The target is a PAS domain-containing protein from Oryzomonas sp., and the sequence used here may represent just one of its domains. The binding site spans a patch of β-strands and the loops beside them.

Target sequence: MNQTHNSLLRSLLDSSPDACLLIENNRFIKCNQAAVAMLSADSKDQVYNTHPSEISPPVQPDGRNSHEKAEELLTQLDTAGSLRFEWMHKRRNGEPFHVDVSLTLLRDGDRNLIYTVWHDIAGL

The binder is a 121-residue nanobody, numbered sequentially along its chain rather than by an antibody convention.

Starting design: QVQLVESGGGLVQAGGSLRLSCAASGFTFRDNAMWWYRQAPGKEREWVAAINNNGAEKWYADSVKGRFTISRDNAKNTVYLQMNSLKPEDTAVYYCNVKAKIDGGRYRKYWGQGTQVTVSA

The predicted pose of the binder on its target:
Amino acid sequence: MNQTHNSLLRSLLDSSPDACLLIENNRFIKCNQAAVAMLSADSKDQVYNTHPSEISPPVQPDGRNSHEKAEELLTQLDTAGSLRFEWMHKRRNGEPFHVDVSLTLLRDGDRNLIYTVWHDIAGL
Amino acid sequence: QVQLVESGGGLVQAGGSLRLSCAASGFTFRDNAMWWYRQAPGKEREWVAAINNNGAEKWYADSVKGRFTISRDNAKNTVYLQMNSLKPEDTAVYYCNVKAKIDGGRYRKYWGQGTQVTVSA
Repeated sequence: MNQTHNSLLRSLLDSSPDACLLIENNRFIKCNQAAVAMLSADSKDQVYNTHPSEISPPVQPDGRNSHEKAEELLTQLDTAGSLRFEWMHKRRNGEPFHVDVSLTLLRDGDRNLIYTVWHDIAGL
Repeated sequence: QVQLVESGGGLVQAGGSLRLSCAASGFTFRDNAMWWYRQAPGKEREWVAAINNNGAEKWYADSVKGRFTISRDNAKNTVYLQMNSLKPEDTAVYYCNVKAKIDGGRYRKYWGQGTQVTVSA
């Protein structure tokens, strides 16, 4: 029964055209291929076990340190349950890019997981 | 209206140098990062360099690191691309770009018209 739920969660992540990731202990533990493509990474392994600031410029557009800001937002999530905000990440080729980020706190038994979805800036 | 106007392109021999300029208006220039892209005929547009709002952080594609330098002058609302040690592979139309929020909306991408750079062997 638990394997069916884990298989469903994986299938939902992998079937999405949007960049979807899971965070545990402030590090990415799962992502889909859309996230890999958005980051111009070679594989999911390049994303796993990284802090969100490690795939970001050192400073966000508002002038705040990316690591400190990411930690603050992840802490705020414990009370808010979900957050939506703008962020700047960095592709593997070094290009900075804007995303809209949603974070949703998930509880899976004793585990606290964070589901995040990234939307690239729309514009033609 | 956001307006970006590139200039400074031209024909140069391999090993030569050019300096591109992009004059910006219609948004608060000093609050925004700026990007340079290029597009060769029949190729997809590719990222070249970026600079943050105050110029303290600069990013470069691997293909141009050590040869190109991005800079900005916030008093003149202008971003620059100094291109040294040019190669025929650098031949392209060069575009400046900003990703900015206007009137409190979502981020949108704005492009200039481009300036042609041609590097002869």

All structures and outcomes here are computed, and none is measured in the laboratory. In the starting model, the binder's Trp35, Trp47, Ala50 and Trp59 gather around target Pro96, while its CDR3 loop lies over target Glu86, His98 and Ile121. Each mutant carries one replacement and is compared with the baseline, the best design up to that point.

## Ile102→Val

Binder Ile102, in CDR3, makes no consistent contact with the target. The mutant's predicted grip is no tighter or looser than before, and the baseline stands. Valine also stays clear of the target, which probably explains the tolerance. Binder Lys101 loses its packing against target Glu86 at no apparent cost.

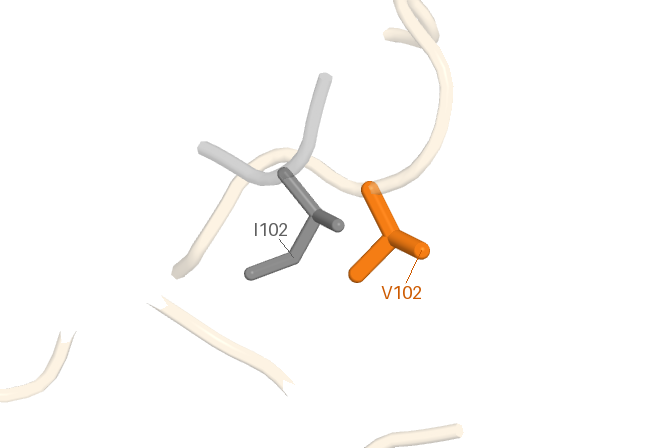
Ile102→Val, with no target residue near enough to draw; in the close-ups, old side chains are gray, new ones orange and target residues blue. Only one of the repeated predictions is pictured each time, with dashes for its possible hydrogen bonds; the text goes by what most predictions agree on, which may be fewer bonds.

## Lys109→Tyr

Binder Lys109, also in CDR3, has no stable partner on the target. The replacement is a predicted setback and is dropped. The mutant cannot be placed on the target with confidence, and the contacts do not explain why.

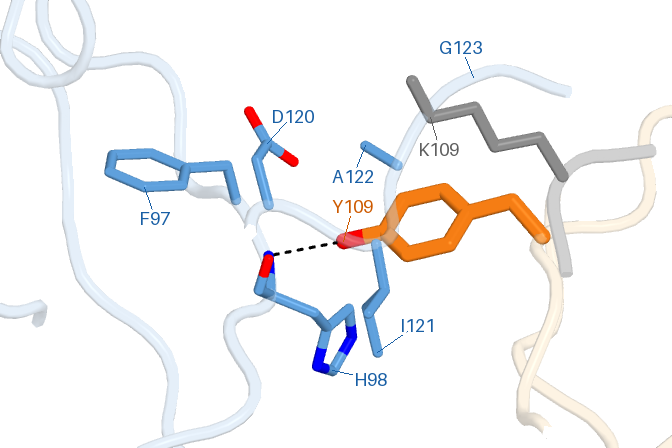
Lys109→Tyr near target Phe97, His98 and Asp120 to Gly123.

## Lys101→Arg

In CDR3, binder Lys101 lies against target Glu86 and forms a salt bridge with it. The change is probably neutral for predicted binding and is not kept. Arginine loses the packing but preserves the bridge, suggesting that either basic side chain can serve this carboxylate.

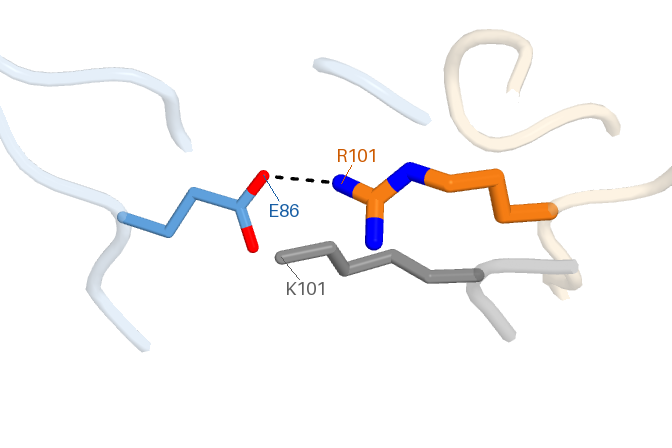
Lys101→Arg beside target Glu86.

## Lys101→Tyr

The same lysine, paired with target Glu86, now gives way to an aromatic residue. This mutant is expected to bind far less avidly than the baseline and is discarded. No reliable pose emerges. Tyrosine cannot form the salt bridge, and its large ring may also fit poorly here.

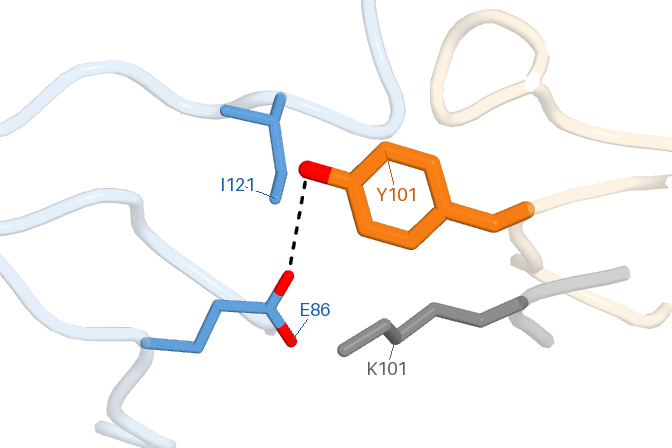
Lys101→Tyr near target Glu86 and Ile121.

## Tyr107→Val

Binder Tyr107, in CDR3, rests against target Glu86, His98 and Ile121. According to the prediction, the valine mutant binds much worse, so the baseline is retained. Its pose is uncertain, but a short, branched side chain plausibly cannot span the surface that the ring covers.

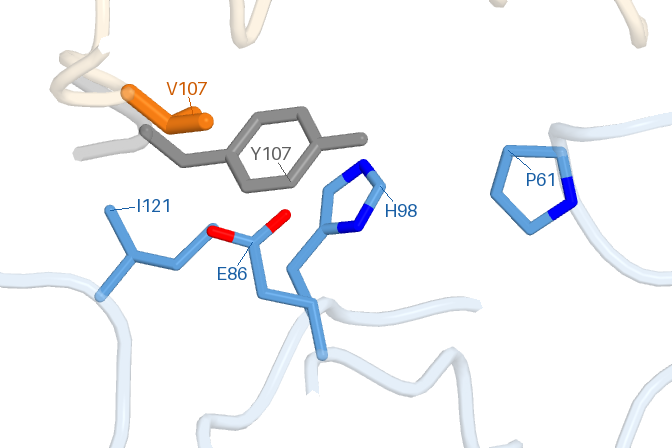
Tyr107→Val, laid onto the baseline's pose, with target Pro61, Glu86, His98 and Ile121.

## Asn52→Leu

Binder Asn52, in CDR2, has no lasting contact with the target. The predicted grip is tighter than before, and this mutant becomes the baseline. Leucine packs against target Pro61, while binder Lys101 keeps its salt bridge to target Glu86 but no longer packs there. The gain probably comes from bringing a nonpolar side chain to a nonpolar proline ring.

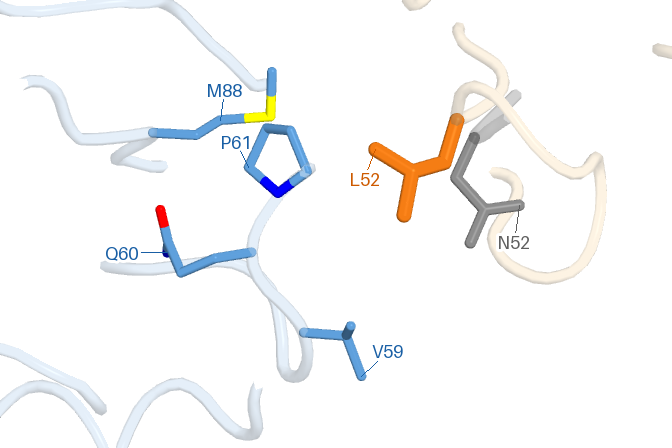
Asn52→Leu beside target Val59, Gln60, Pro61 and Met88.

## Tyr107→Phe

In the Leu52 baseline, binder Tyr107 leans on target His98 and Ile121. Removing its hydroxyl is predicted to be neutral, and the replacement is not adopted. Phenylalanine keeps that packing and also meets target Glu86, so the ring, rather than the hydroxyl, appears to be tyrosine's useful part.

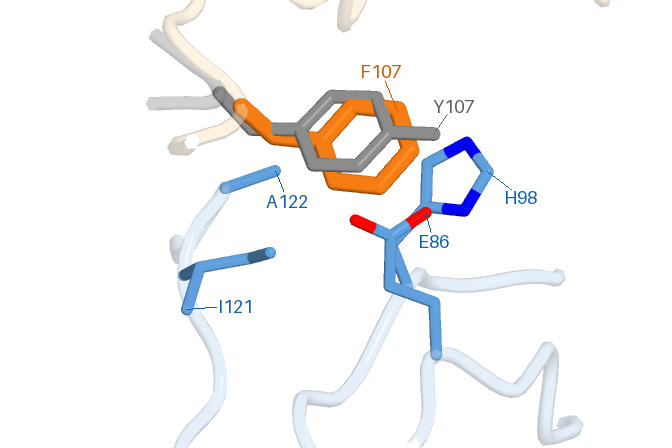
Tyr107→Phe with target Glu86, His98, Ile121 and Ala122.

## Tyr107→Arg

Here a basic side chain replaces the ring that covers target His98 and Ile121. The prediction is for a far better binder, which becomes the baseline. Arginine preserves the packing and adds a salt bridge to target Glu86, and binder Lys99 also settles against target His98. Arginine probably suits this spot because its long stem and flat, charged tip supply both surface contact and a partner for the acid.

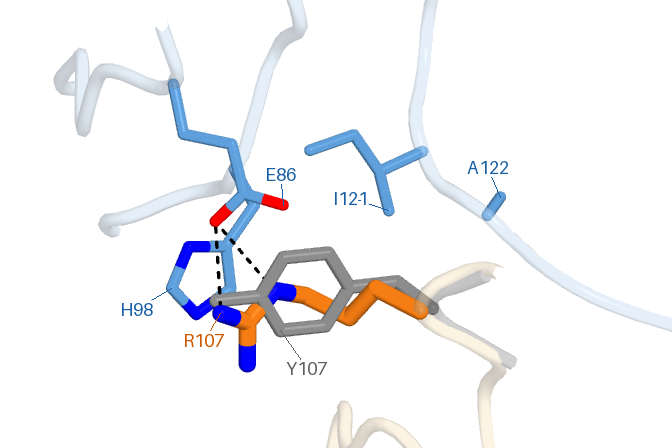
Tyr107→Arg with target Glu86, His98, Ile121 and Ala122.

## Arg107→Gln

Binder Arg107 now bridges to target Glu86 and packs against His98 and Ile121. The glutamine mutant is expected to bind far less avidly, so arginine stays. Only the Ile121 contact survives. Shorter and uncharged, glutamine seems to offer neither arginine's ion pair nor the coverage of an aromatic ring.

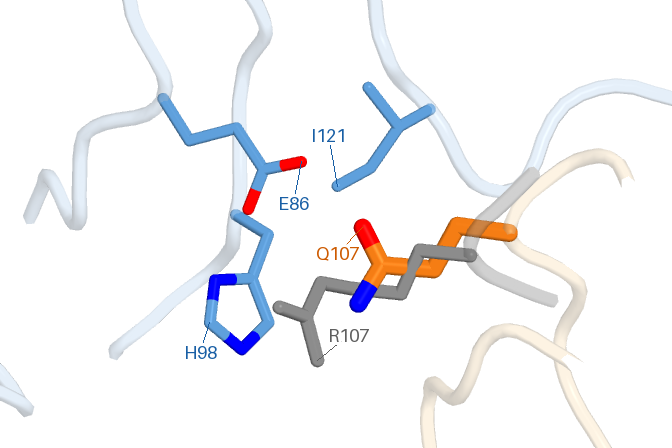
Arg107→Gln with target Glu86, His98 and Ile121.

## Lys101→His

Binder Lys101 shares target Glu86 with binder Arg107, each forming a salt bridge. The histidine mutant is predicted to bind no differently, and the baseline is unchanged. A hydrogen bond to Glu86 replaces lysine's bridge. A full positive charge therefore seems dispensable at 101, at least with Arg107 present. Tyrosine was tried without Arg107, so its failure could reflect either its bulk or that different background.

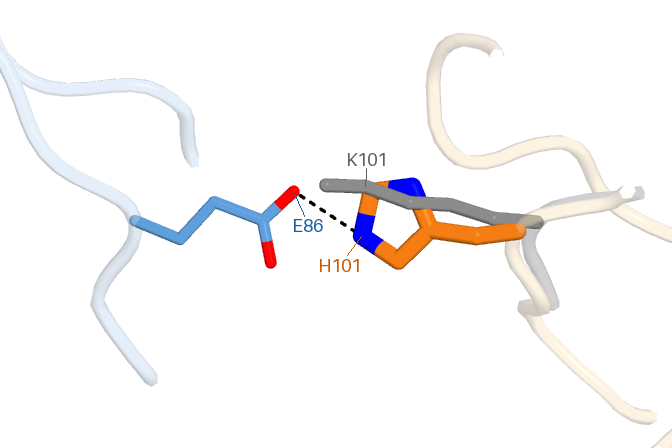
Lys101→His beside target Glu86.

## Arg107→Lys

This replacement conserves the charge of binder Arg107, which engages target Glu86, His98 and Ile121. The predicted grip is looser than before, and the mutant is set aside. Lysine makes the same salt bridge and packing, so the contacts alone do not account for the loss. Arginine's broader guanidinium group may pair with the carboxylate or lie against the histidine more effectively.

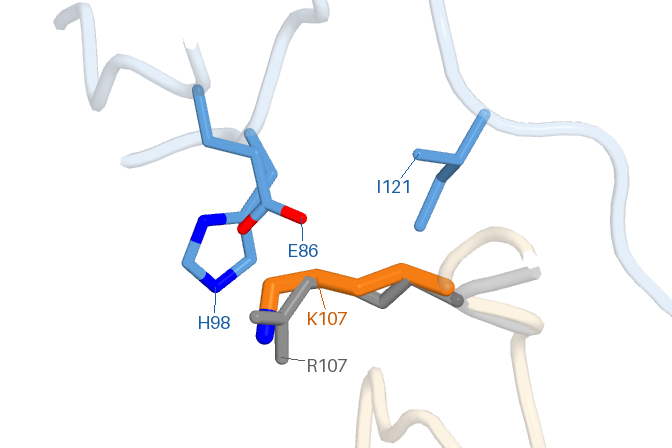
Arg107→Lys with target Glu86, His98 and Ile121.

## Glu57→Asp

Binder Glu57, in CDR2, only grazes target Pro58 and Val59. Shortening it is neutral in the prediction and is not carried forward. Aspartate remains just as peripheral, probably too loosely engaged to matter. Elsewhere, binder Leu52 trades target Pro61 for Met88, and binder Trp59 gains contact with target Lys90.

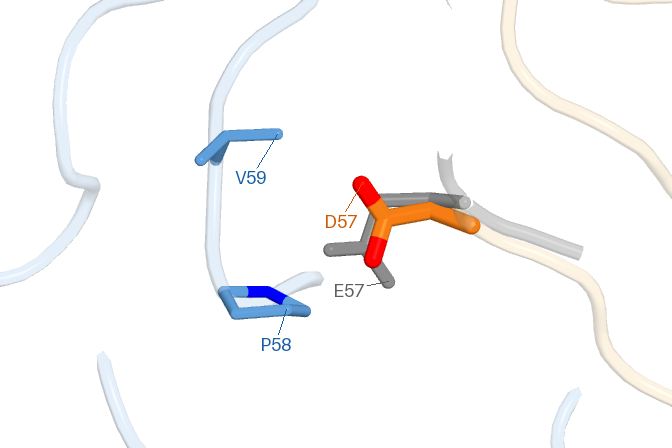
Glu57→Asp beside target Pro58 and Val59.

## Arg108→Ala

Binder Arg108, in CDR3, brushes target Ile121 and Leu124. The change is probably neutral for modelled binding, and the baseline stands. Alanine retains only a faint contact with Ile121, suggesting that this arginine, unlike its neighbor at 107, contributes little.

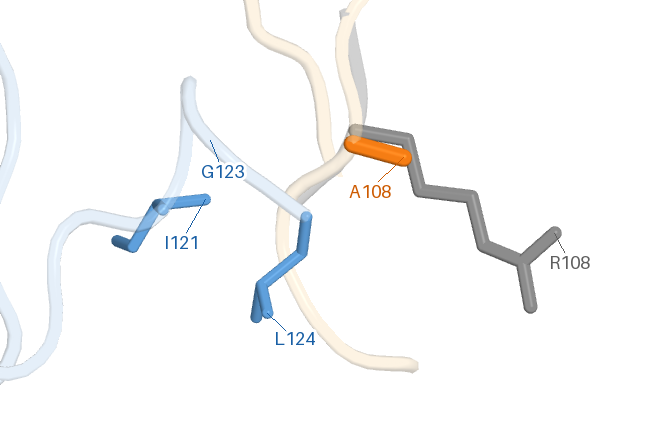
Arg108→Ala near target Ile121, Gly123 and Leu124.

## Arg108→Gly

The same side chain, skimming target Ile121 and Leu124, is now removed altogether. The mutant is expected to bind about as well as the baseline and is not kept. Glycine just reaches target Ala122. Neither the lost charge nor the added backbone freedom seems to matter.

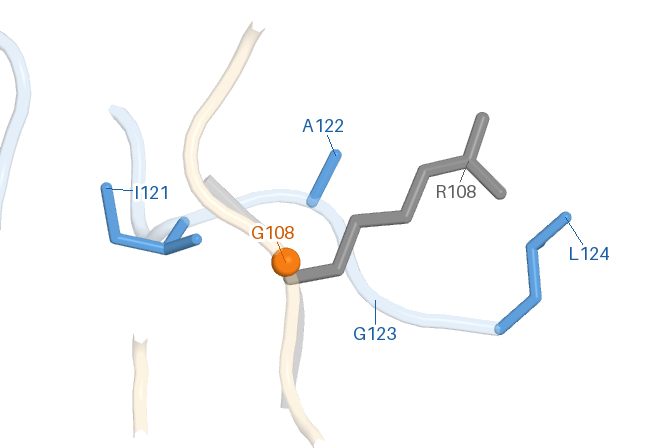
Arg108→Gly near target Ile121, Ala122, Gly123 and Leu124.

## Glu57→Val

A nonpolar residue replaces binder Glu57 at the fringe of target Pro58 and Val59. Predicted binding is no different, so glutamate remains. Valine makes the same glancing contacts. Hydrophobicity apparently brings no benefit where the side chain scarcely meets the target.

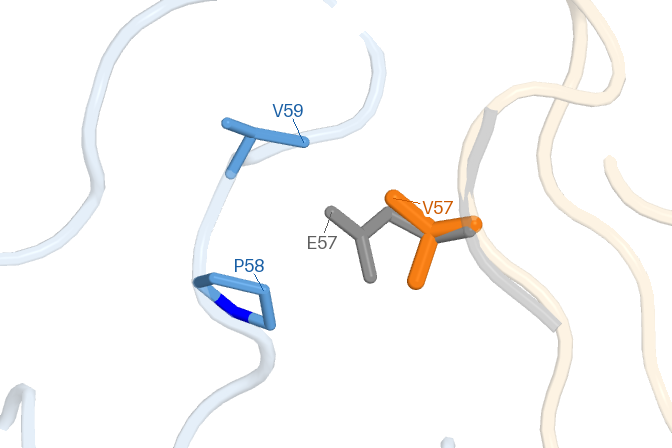
Glu57→Val beside target Pro58 and Val59.

## Asn53→Pro

Binder Asn53, in CDR2, forms a hydrogen bond to the backbone of target Pro61. The predicted grip is neither tighter nor looser, and the baseline is retained. Proline packs against Pro61 instead, while binder Leu52 shifts from Pro61 to target Met88 and binder Trp59 meets target Lys90. The new packing may offset the lost hydrogen bond.

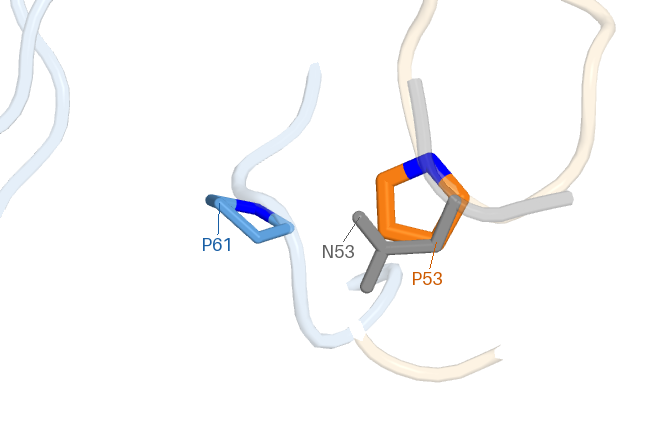
Asn53→Pro beside target Pro61.

## Arg107→Gly

This mutant removes the side chain linking binder position 107 to target Glu86, His98 and Ile121. The predicted result is a large setback, and it is rejected. Glycine keeps only a marginal contact with Ile121. Binder Leu52 gains packing against target Met88, which evidently cannot make up for the missing salt bridge and surface contact.

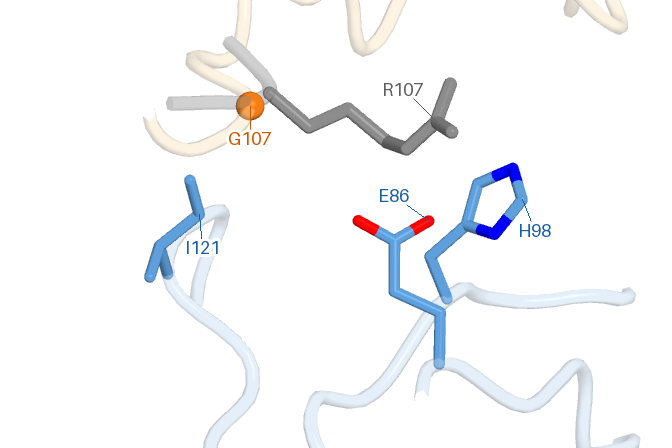
Arg107→Gly with target Glu86, His98 and Ile121.

## The resulting design

The best design carries Asn52→Leu and Tyr107→Arg. It is predicted to bind far better than the starting nanobody, and its interface is modelled with confidence.

Final design: QVQLVESGGGLVQAGGSLRLSCAASGFTFRDNAMWWYRQAPGKEREWVAAILNNGAEKWYADSVKGRFTISRDNAKNTVYLQMNSLKPEDTAVYYCNVKAKIDGGRRRKYWGQGTQVTVSA

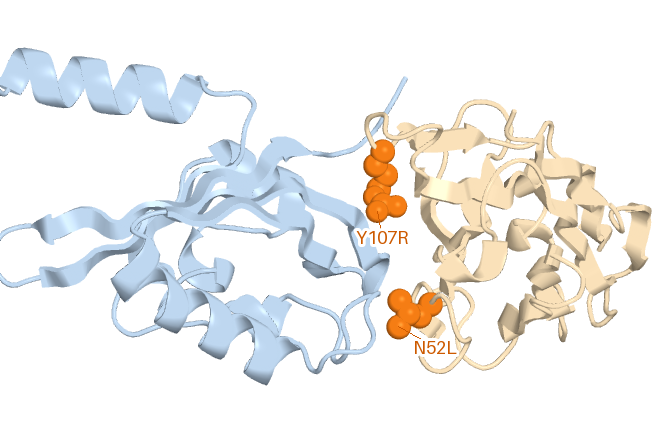
The whole final complex, with the target pale blue, the binder pale orange and the side chains that differ from the start as orange spheres.

The predictions favor a binder that both covers target His98 and Ile121 and pairs with target Glu86. Arginine at binder position 107 does this best. Lysine is less effective, tyrosine and phenylalanine fall well short, and valine, glutamine and glycine are best avoided. Position 101 also addresses Glu86 and accepts lysine, arginine or, alongside Arg107, histidine, whereas tyrosine is disfavored. Tyrosine is also disfavored at 109, where lysine rests against target Ala122 in the final model.

In CDR2, the predictions favor nonpolar leucine at 52, within reach of target Pro61 and Met88, while 53 can meet Pro61 through either a hydrogen bond or packing. Binder positions 57, 102 and 108 appear indifferent to the replacements tried. The modelled interface also rests on binder Trp35, Trp47, Ala50 and Trp59 around target Pro96, with hydrogen bonds from Trp35 to that proline's backbone and from binder Tyr37 to target Glu95. These positions are never varied here, so the case for keeping their largely aromatic surface comes from the predicted structures alone.